# Design review of an antibody Fv against a putative bacterial endonuclease

The target was a putative endonuclease from bacteria: MNATFYILYSNDADKYYIGHTTEPIKERLRKHLSNHDGFTAKYKDWTIIYTEEYATKELAYQRERQVKAWKSRKKIARFFFYF

Starting Fv, numbered sequentially along each chain: VH: QVQLVQSGAEVKKPGSSVKVSCKASGGTFSSSRFSWVRQAPGQGLEWMGWIIAISDTTNYAQKFQGRVIITADESSNTAYMELNSLKSEDTAVYYCAKRRTKQRSSPGQDTDPFKIIWGQGTMVTVSS VL: DIVLTQTPLSLPVSLGDQASISCRSSQSSLESDEDTVMHWYLQKPGQSPKLLIYKDTNRASGVPDRFSGSGSGTDFTLKISRVEAEDLGVYFCSQAHSIHYMTFGAGTKLELK

This is the structural model for those sequences.
Amino acid sequence: MNATFYILYSNDADKYYIGHTTEPIKERLRKHLSNHDGFTAKYKDWTIIYTEEYATKELAYQRERQVKAWKSRKKIARFFFYF
Amino acid sequence: QVQLVQSGAEVKKPGSSVKVSCKASGGTFSSSRFSWVRQAPGQGLEWMGWIIAISDTTNYAQKFQGRVIITADESSNTAYMELNSLKSEDTAVYYCAKRRTKQRSSPGQDTDPFKIIWGQGTMVTVSS
Amino acid sequence: DIVLTQTPLSLPVSLGDQASISCRSSQSSLESDEDTVMHWYLQKPGQSPKLLIYKDTNRASGVPDRFSGSGSGTDFTLKISRVEAEDLGVYFCSQAHSIHYMTFGAGTKLELK
Repeated sequence: MNATFYILYSNDADKYYIGHTTEPIKERLRKHLSNHDGFTAKYKDWTIIYTEEYATKELAYQRERQVKAWKSRKKIARFFFYF
Repeated sequence: QVQLVQSGAEVKKPGSSVKVSCKASGGTFSSSRFSWVRQAPGQGLEWMGWIIAISDTTNYAQKFQGRVIITADESSNTAYMELNSLKSEDTAVYYCAKRRTKQRSSPGQDTDPFKIIWGQGTMVTVSS
Repeated sequence: DIVLTQTPLSLPVSLGDQASISCRSSQSSLESDEDTVMHWYLQKPGQSPKLLIYKDTNRASGVPDRFSGSGSGTDFTLKISRVEAEDLGVYFCSQAHSIHYMTFGAGTKLELK
């Protein structure tokens, strides 16, 4: 099953959210923007700023863990946002 | 393959506006980031901003904040850049560009998913 | 503001020469120099820019191995081992600094003597 690694950004929080999904990314964003429990529920201005596509959920999850392990906002900007 | 085709050259008067189109064919439009870069004659490249079409998320360079409007239309697979209150120093070639989005075979370093596709450029001349 | 300073601005060469182009980032807000990532573009006369080297050392698809990128921290170098006629044009370095902010160097014109 195909999966998407993604990064969200909130201007209000000035924070990134890093995740993966097997759902269409637009539906995943809609769920983030709804009033749910969890990290993203506090802010309503989350937007998709980056995606990568993978053949399996396991691969997308490995990418998520890898990028989370950077613990560096500047590295995220430099590696993903040059176009 | 993915191509970006831009609208034709324009000649504008100071104080007017211009709207340049960038039509994408092939590849994925909705999750793509479309960037706009300009180049004045004999000068270097200047980043103006980008849009992610699926969420209409825009981000503008500070220099252009308040004068630039970047939009996307999924139904026509076209991104747009509008620059208002034109001045002679806005005379430039305007480029759209996007990352190629391609399914990755493994997580980690990969030399291919970050390829950049450029439009052919649109000359905008601002003169009285 | 973060400035990318390219040197030289003009690099006259003979075909077959080795060429070396430098790009230095002013990087006043970096947490770690090892995390800095530089990209290089070539713009041939009358053409759109094209990605040449990304993430310091990686050649884009179709880029000959005579092109190599290196560097770390604030200092980055693009080298051409043997300049050919199709290599002439303007070389730009580029760096993304945040989601809101990316810059290009002023360019280095590689031209015949």

Every structure and every effect on binding described here was predicted by computer, not measured.

Step 1. The starting design, the first reference, received VL p.Ser29Thr, p.Asp35Pro, p.Ala96Leu and p.Ile99Asn. VL Ser29 had no stable contact, Asp35 paired with target Lys75, Ala96 lay against target Phe81 and Tyr82, and Ile99 against target Tyr9, Ile49 and Phe81. The result was a predicted loss. The pose shifted, the salt bridge disappeared and VL Asn99 left the hydrophobic patch, either of the last two being a plausible cost.

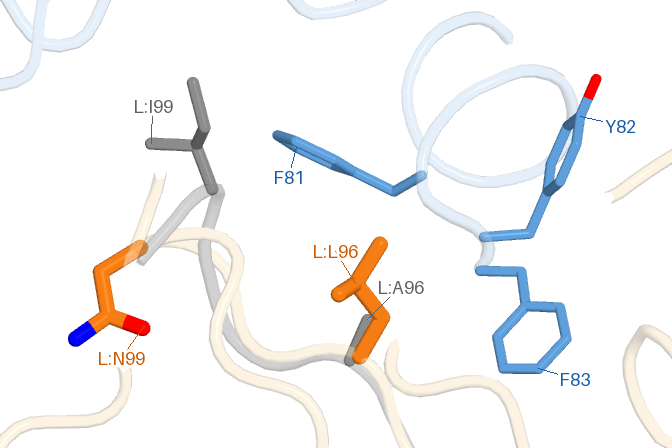
VL p.Ala96Leu and p.Ile99Asn near target Phe81, Tyr82 and Phe83, with the old binder overlaid on the new pose (old side chains gray, new orange, target blue). In every panel, a dashed line is a polar contact in that particular model; the text counts only contacts that most of the models share.

Step 2. VH p.Ile52Lys changed a CDR-H2 residue resting on target Ile49, and VL p.Ala96His changed the CDR-L3 neighbor of target Phe81 and Tyr82. Computed binding went down. Both kept their partners, and VL His96 added a hydrogen bond to the target Phe81 backbone. Placing polar groups against hydrophobic surfaces may have cost more than that bond returned.

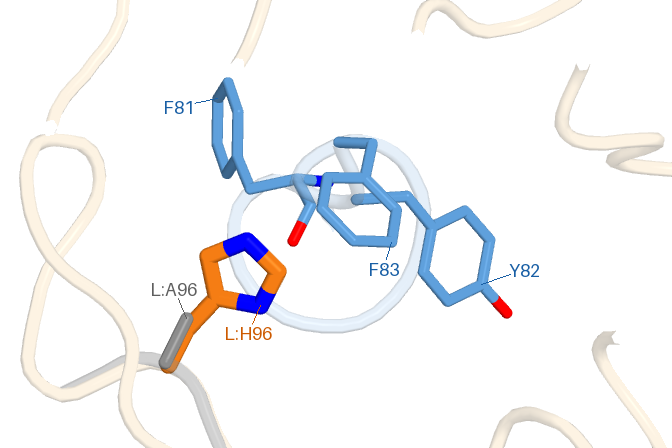
VL p.Ala96His beside target Phe81, Tyr82 and Phe83, with the old binder overlaid on the new pose.

Step 3. VH p.Trp50Val was paired with VH p.Arg99Met. The tryptophan had grazed target Ile49, while the CDR-H3 arginine lay against target Phe83 and hydrogen-bonded to its backbone. A predicted loss followed. VH Val50 made no lasting contact, and VH Met99 settled on target Tyr82 instead. Lost aromatic bulk or the missing hydrogen bond could have been responsible.

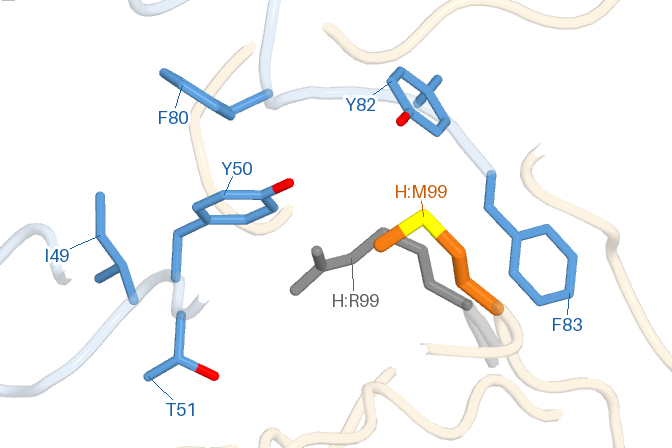
VH p.Arg99Met with target Tyr50, Tyr82 and Phe83.

Step 4. VL p.Ser32Gln altered a CDR-L1 residue with no regular partner, and VL p.Tyr54Phe a framework residue that brushed target Tyr82. Computed binding held level, and the reference stayed. Neither new side chain engaged the target, suggesting that both positions were peripheral.

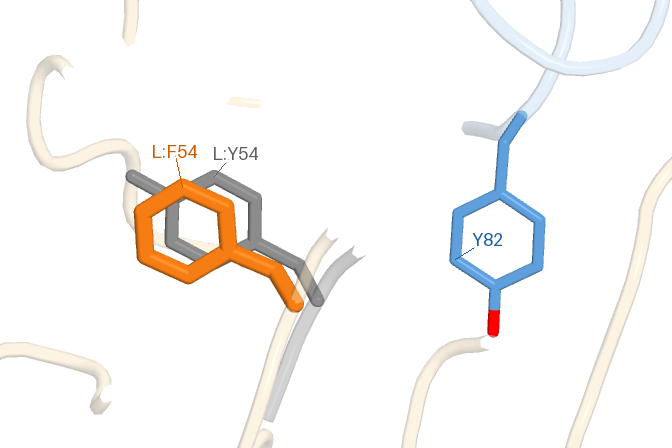
VL p.Tyr54Phe near target Tyr82.

Step 5. Next came VH p.Ser106Trp, at a CDR-H3 position just reaching target Tyr54, and VL p.Ser29Gln, at one out of contact. Predicted binding was essentially unchanged, and neither was kept. VH Trp106 only skimmed target Tyr54 and Leu59. VL Gln29 reached target Arg78, but VL Gln27 lost its hydrogen bond there, perhaps an even trade.

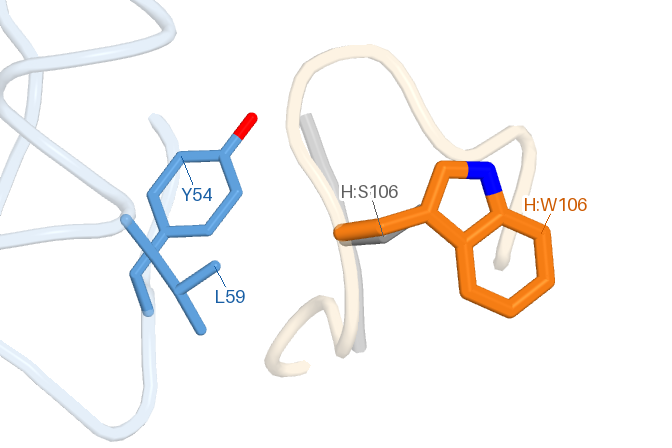
VH p.Ser106Trp near target Tyr54 and Leu59.

Step 6. VH p.Arg99Glu accompanied VL p.Asp35Glu, p.Asp56Glu and p.Met102Gln. VH Arg99 had held target Phe83, VL Asp35 paired with target Lys75, VL Asp56 in CDR-L2 had no partner, and VL Met102 lay against target Tyr82 and Phe83. Computed binding went up, and this became the reference. In a shifted pose, VL Glu35 and Glu56 formed salt bridges with target Arg73 and Arg78, respectively. VL Gln102 hydrogen-bonded to the target Phe83 backbone, while VH Glu99 hardly reached that residue. The longer acids probably suited the basic helix, though no mutation was isolated.

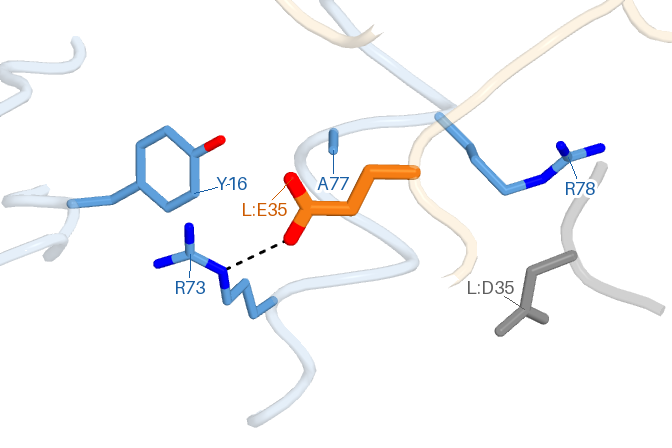
VL p.Asp35Glu with target Arg73, Ala77 and Arg78, with the old binder overlaid on the new pose.

Step 7. CDR-H3 received VH p.Lys102Tyr and p.Asp110Asn. The lysine had grazed target Glu53, and the aspartate paired with target Arg63 and touched Phe79. There was no clear predicted change, so the reference stood. VH Tyr102 made a backbone-to-backbone hydrogen bond with target Glu53, while VH Asn110 disengaged. Either the effects cancelled or that salt bridge mattered little.

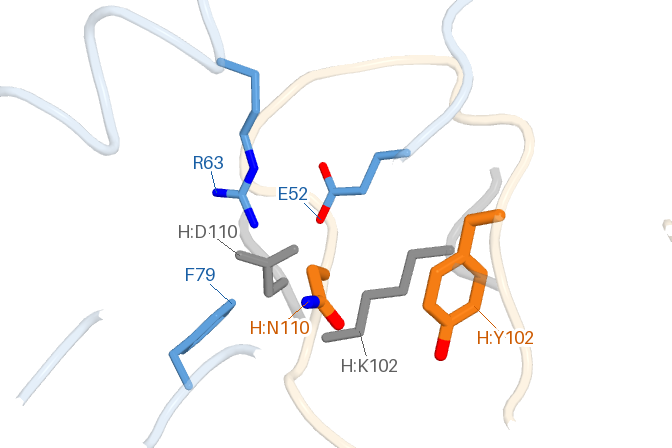
VH p.Lys102Tyr and p.Asp110Asn with target Glu52, Arg63 and Phe79.

Step 8. VL p.Glu35Gln neutralized the acid touching target Arg73 and Ala77, and VL p.Ile99Leu reshaped the side chain on target Tyr9, Ile49 and Phe81. Together they gave a predicted loss. VL Gln35 retained only target Ala77, and VL Leu99 exchanged target Phe81 for Tyr16. The broken salt bridge was a likely contributor, since an amide cannot offer arginine an opposite charge.

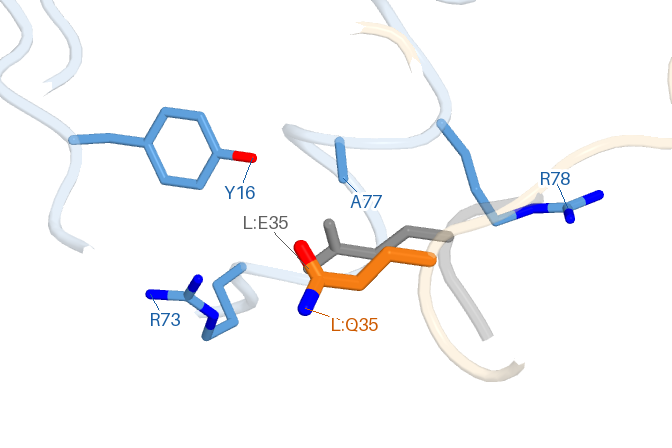
VL p.Glu35Gln with target Arg73, Ala77 and Arg78.

Step 9. VH p.Ser55Arg and p.Thr57Ile changed CDR-H2 residues that both lay against target Ile48, the threonine also hydrogen-bonding to its backbone. Computed binding went down sharply, and the complex could not be placed reliably. Arginine may have crowded the strand or been repelled by target Lys26, and isoleucine has no hydroxyl to offer a backbone.

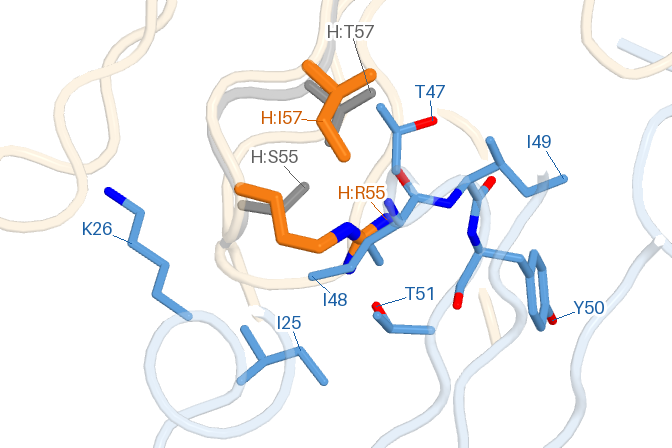
VH p.Ser55Arg and p.Thr57Ile, overlaid on the earlier pose, near target Lys26, Thr47 and Ile48.

Step 10. VH p.Ser31Thr and p.Ser55Ala followed. The CDR-H1 serine had made a backbone hydrogen bond to target Thr51 and touched Glu53, and the other rested on target Ile48. The outcome was a predicted loss. VH Ala55 kept its contact, but VH Thr31 lost the hydrogen bond, and VL Glu35 no longer lay against target Arg73. The branched threonine may have disturbed the fit along the strand.

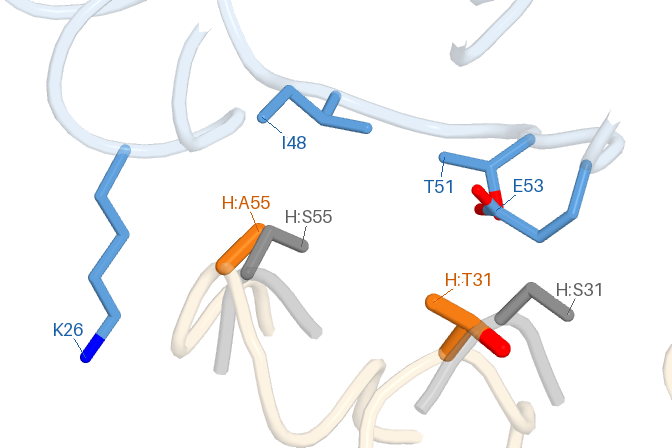
VH p.Ser31Thr and p.Ser55Ala with target Ile48, Thr51 and Glu53.

Step 11. VH p.Gly108Asn replaced a CDR-H3 glycine whose backbone bonded to target Gln66, and VL p.Glu56Asp shortened the partner of target Arg78. Computed binding went down. VH Asn108 still bonded to target Gln66, but the pose moved, VL Asp56 lost contact, and VH Asp56 lost its salt bridge to target Lys26. As in the starting design, aspartate at VL 56 seemed too short to reach the arginine.

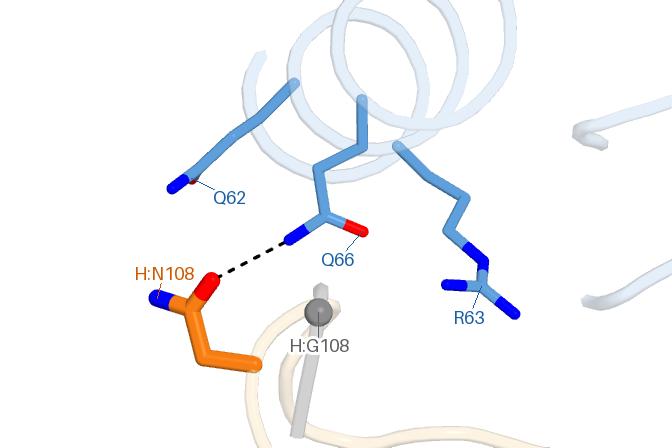
VH p.Gly108Asn with target Gln62, Arg63 and Gln66.

Step 12. This step combined VH p.Arg33Glu, p.Ser55Pro, p.Ala97Pro and p.Asp110Asn. VH Arg33 had skimmed target Ile49 and Phe80 to Tyr82, while VH Ser55 touched target Ile48, VH Ala97 target Phe83, and VH Asp110 target Arg63 and Phe79. The predicted loss was large, with no trustworthy pose. VH Asn110 had been tolerated in step 7, so suspicion fell on the charge reversal and the backbone-constraining prolines.

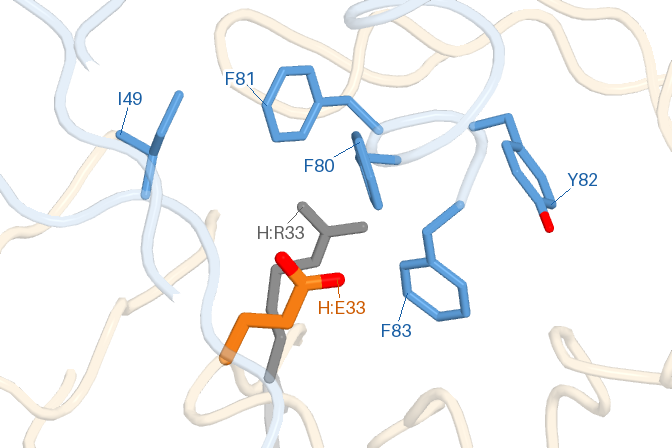
VH p.Arg33Glu, overlaid on the earlier pose, near target Ile49, Phe81, Tyr82 and Phe83.

Step 13. VH p.Ser35Asp changed a CDR-H1 residue against target Phe83, and VL p.Ile99Phe the residue on target Tyr9, Ile49 and Phe81. They brought a predicted gain and entered the reference. VH Asp35 stayed on target Phe83, and VL Phe99 met target Tyr9, Tyr16 and Ile49. Leucine had reached the same residues in step 8, so the contacts alone did not explain the gain. A ring may have fitted the tyrosines better, or the aspartate may have helped.

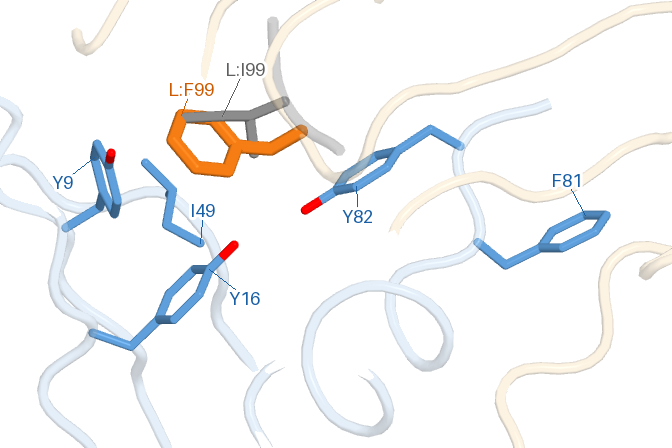
VL p.Ile99Phe with target Tyr9, Tyr16, Ile49 and Phe81.

Step 14. VH p.Ile52Leu moved the branch point of the side chain on target Ile49, and VH p.Lys115Glu reversed a CDR-H3 charge with no steady partner. Computed binding went up, and both were carried forward. VH Leu52 spread across target Ile48, Ile49 and Tyr50, although VH Gly108 lost its bond to target Gln66. Broader strand coverage was the likely benefit, but VH Glu115, still out of contact, might have acted through overall charge.

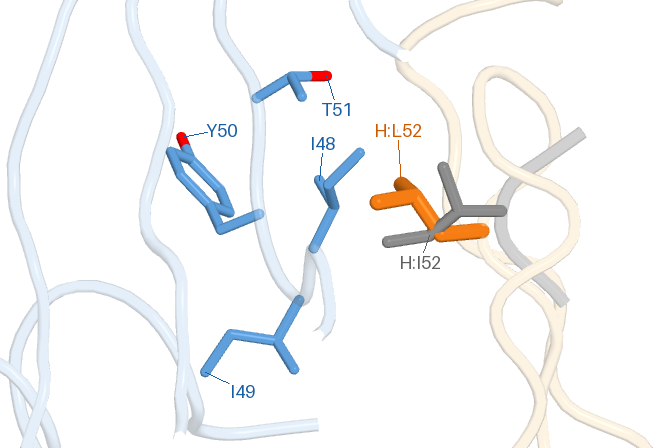
VH p.Ile52Leu against target Ile48, Ile49 and Tyr50.

Step 15. VH p.Thr111Pro altered a CDR-H3 residue clear of the target, and VL p.Glu34Val a CDR-L1 residue that brushed target Lys74 and Arg78. A predicted loss resulted. Neither new residue made a stable contact, while VH Ser31 lost a hydrogen bond to target Glu53 and VL Val37 left target Tyr82. The cause was perhaps indirect, through loop stiffening or less negative charge beside the basic helix.

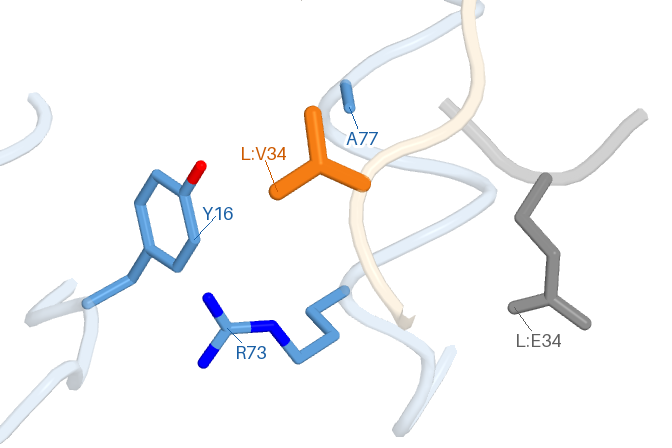
VL p.Glu34Val near target Arg73 and Ala77, with the old binder overlaid on the new pose.

Step 16. VH p.Ser31His, p.Leu52Ala, p.Ser106Tyr and p.Pro107Arg came together. VH Ser31 had bonded to target Thr51 and Glu53, and VH Leu52 covered target Ile48 to Tyr50. VH Ser106 grazed target Tyr54, while VH Pro107 nestled among target Tyr54, Leu59, Gln62 and Arg63. Computed binding went down. VH His31 kept the Thr51 bond, but VH Ala52 and Tyr106 made only glancing contact and VH Arg107 detached. Lost packing at VH 52 and 107 was the likeliest cause.

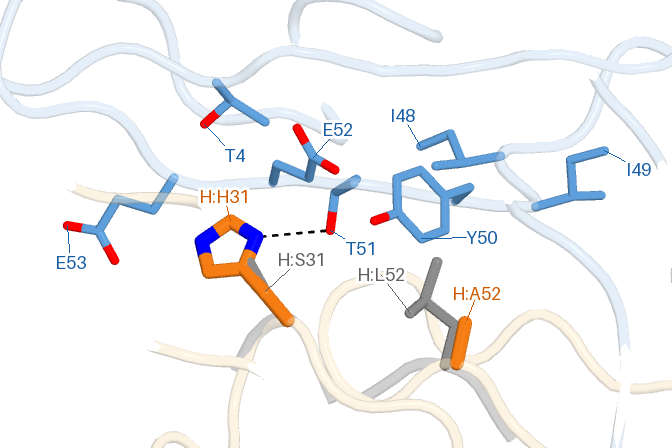
VH p.Ser31His and p.Leu52Ala along target Ile48 to Glu53.

Step 17. VH p.Ser55Ala, at the contact with target Ile48, joined VH p.Arg104Leu, p.Ser105Leu and p.Ser106Ile, where CDR-H3 only skimmed target Glu52, Tyr54 and Leu59. Computed binding stayed about the same, and the reference was retained. VH Leu104 settled on target Glu52 and Tyr54, but VH Asp110 lost target Arg63 and Phe79, possibly offsetting it. VH Ala55 kept its contact, and its tolerance here pointed toward VH Thr31 as the problem in step 10.

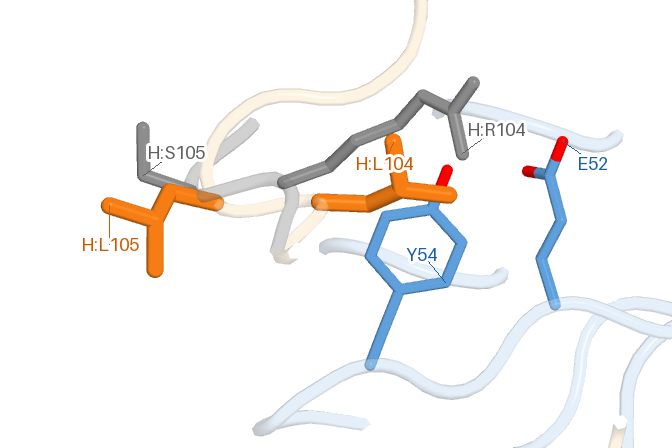
VH p.Arg104Leu and p.Ser105Leu near target Glu52 and Tyr54.

Step 18. VH p.Arg33Pro and p.Ser105Thr replaced residues in light contact with target Phe83 and Leu59, respectively. They produced a large predicted loss. VH Thr105 behaved like the serine, but VH Pro33 lost contact, and VH Ser31, Trp50 and Leu52 gave up interactions with target Glu53, Ile49 and Tyr50, respectively. Since step 12 also replaced it, VH Arg33 may have supported the neighboring loops despite its slight direct contact.

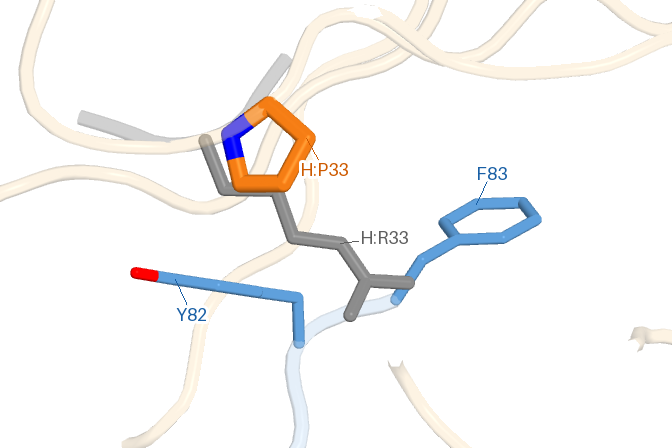
VH p.Arg33Pro near target Tyr82 and Phe83.

The best design was the reference from step 14, a large predicted gain over the start with a confidently modelled interface. It carried VH p.Ser35Asp, p.Ile52Leu, p.Arg99Glu and p.Lys115Glu, with VL p.Asp35Glu, p.Asp56Glu, p.Ile99Phe and p.Met102Gln.

Final sequence: VH: QVQLVQSGAEVKKPGSSVKVSCKASGGTFSSSRFDWVRQAPGQGLEWMGWILAISDTTNYAQKFQGRVIITADESSNTAYMELNSLKSEDTAVYYCAKERTKQRSSPGQDTDPFEIIWGQGTMVTVSS VL: DIVLTQTPLSLPVSLGDQASISCRSSQSSLESDEETVMHWYLQKPGQSPKLLIYKETNRASGVPDRFSGSGSGTDFTLKISRVEAEDLGVYFCSQAHSFHYQTFGAGTKLELK

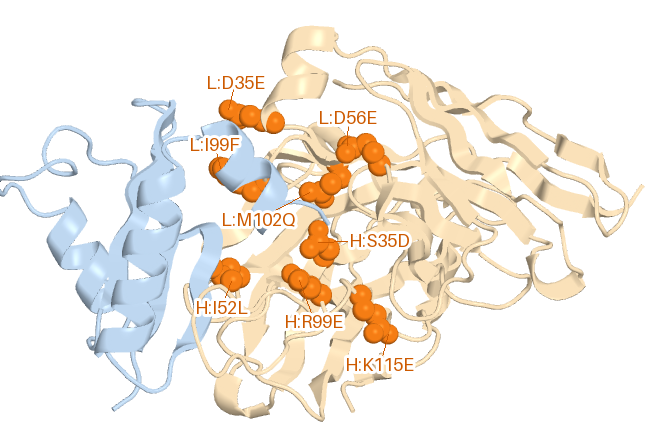
The whole final complex, with the target pale blue, the binder pale orange and side chains that differ from the start as orange spheres.

The predictions favored a binder that enclosed target Tyr82 and Phe83 between its chains, using VH Ala97, Phe114, Ile116 and Trp118 with VL Val37 and His39. Along the basic helix, they favored glutamates at VL 35 and 56, long enough to reach target Arg73 and Arg78. Target Tyr9, Tyr16, Ile49 and Phe81 suited an aromatic residue at VL 99. The target strand from Ile48 to Glu53 suited leucine at VH 52, a small residue at VH 55, and hydroxyls at VH 31 and 57. VH Asp56 paired with target Lys26, and VH Pro107 filled the site by target Tyr54 and Leu59.

Because mutations always came in groups, these preferences were inferences. The predictions argued against replacing VH Arg33, introducing prolines, enlarging VL Ala96, placing lysine or arginine in the CDR-H2 contacts, and shortening or neutralizing the VL glutamates. Added hydrophobic bulk at VH 104 to 106 brought no predicted gain.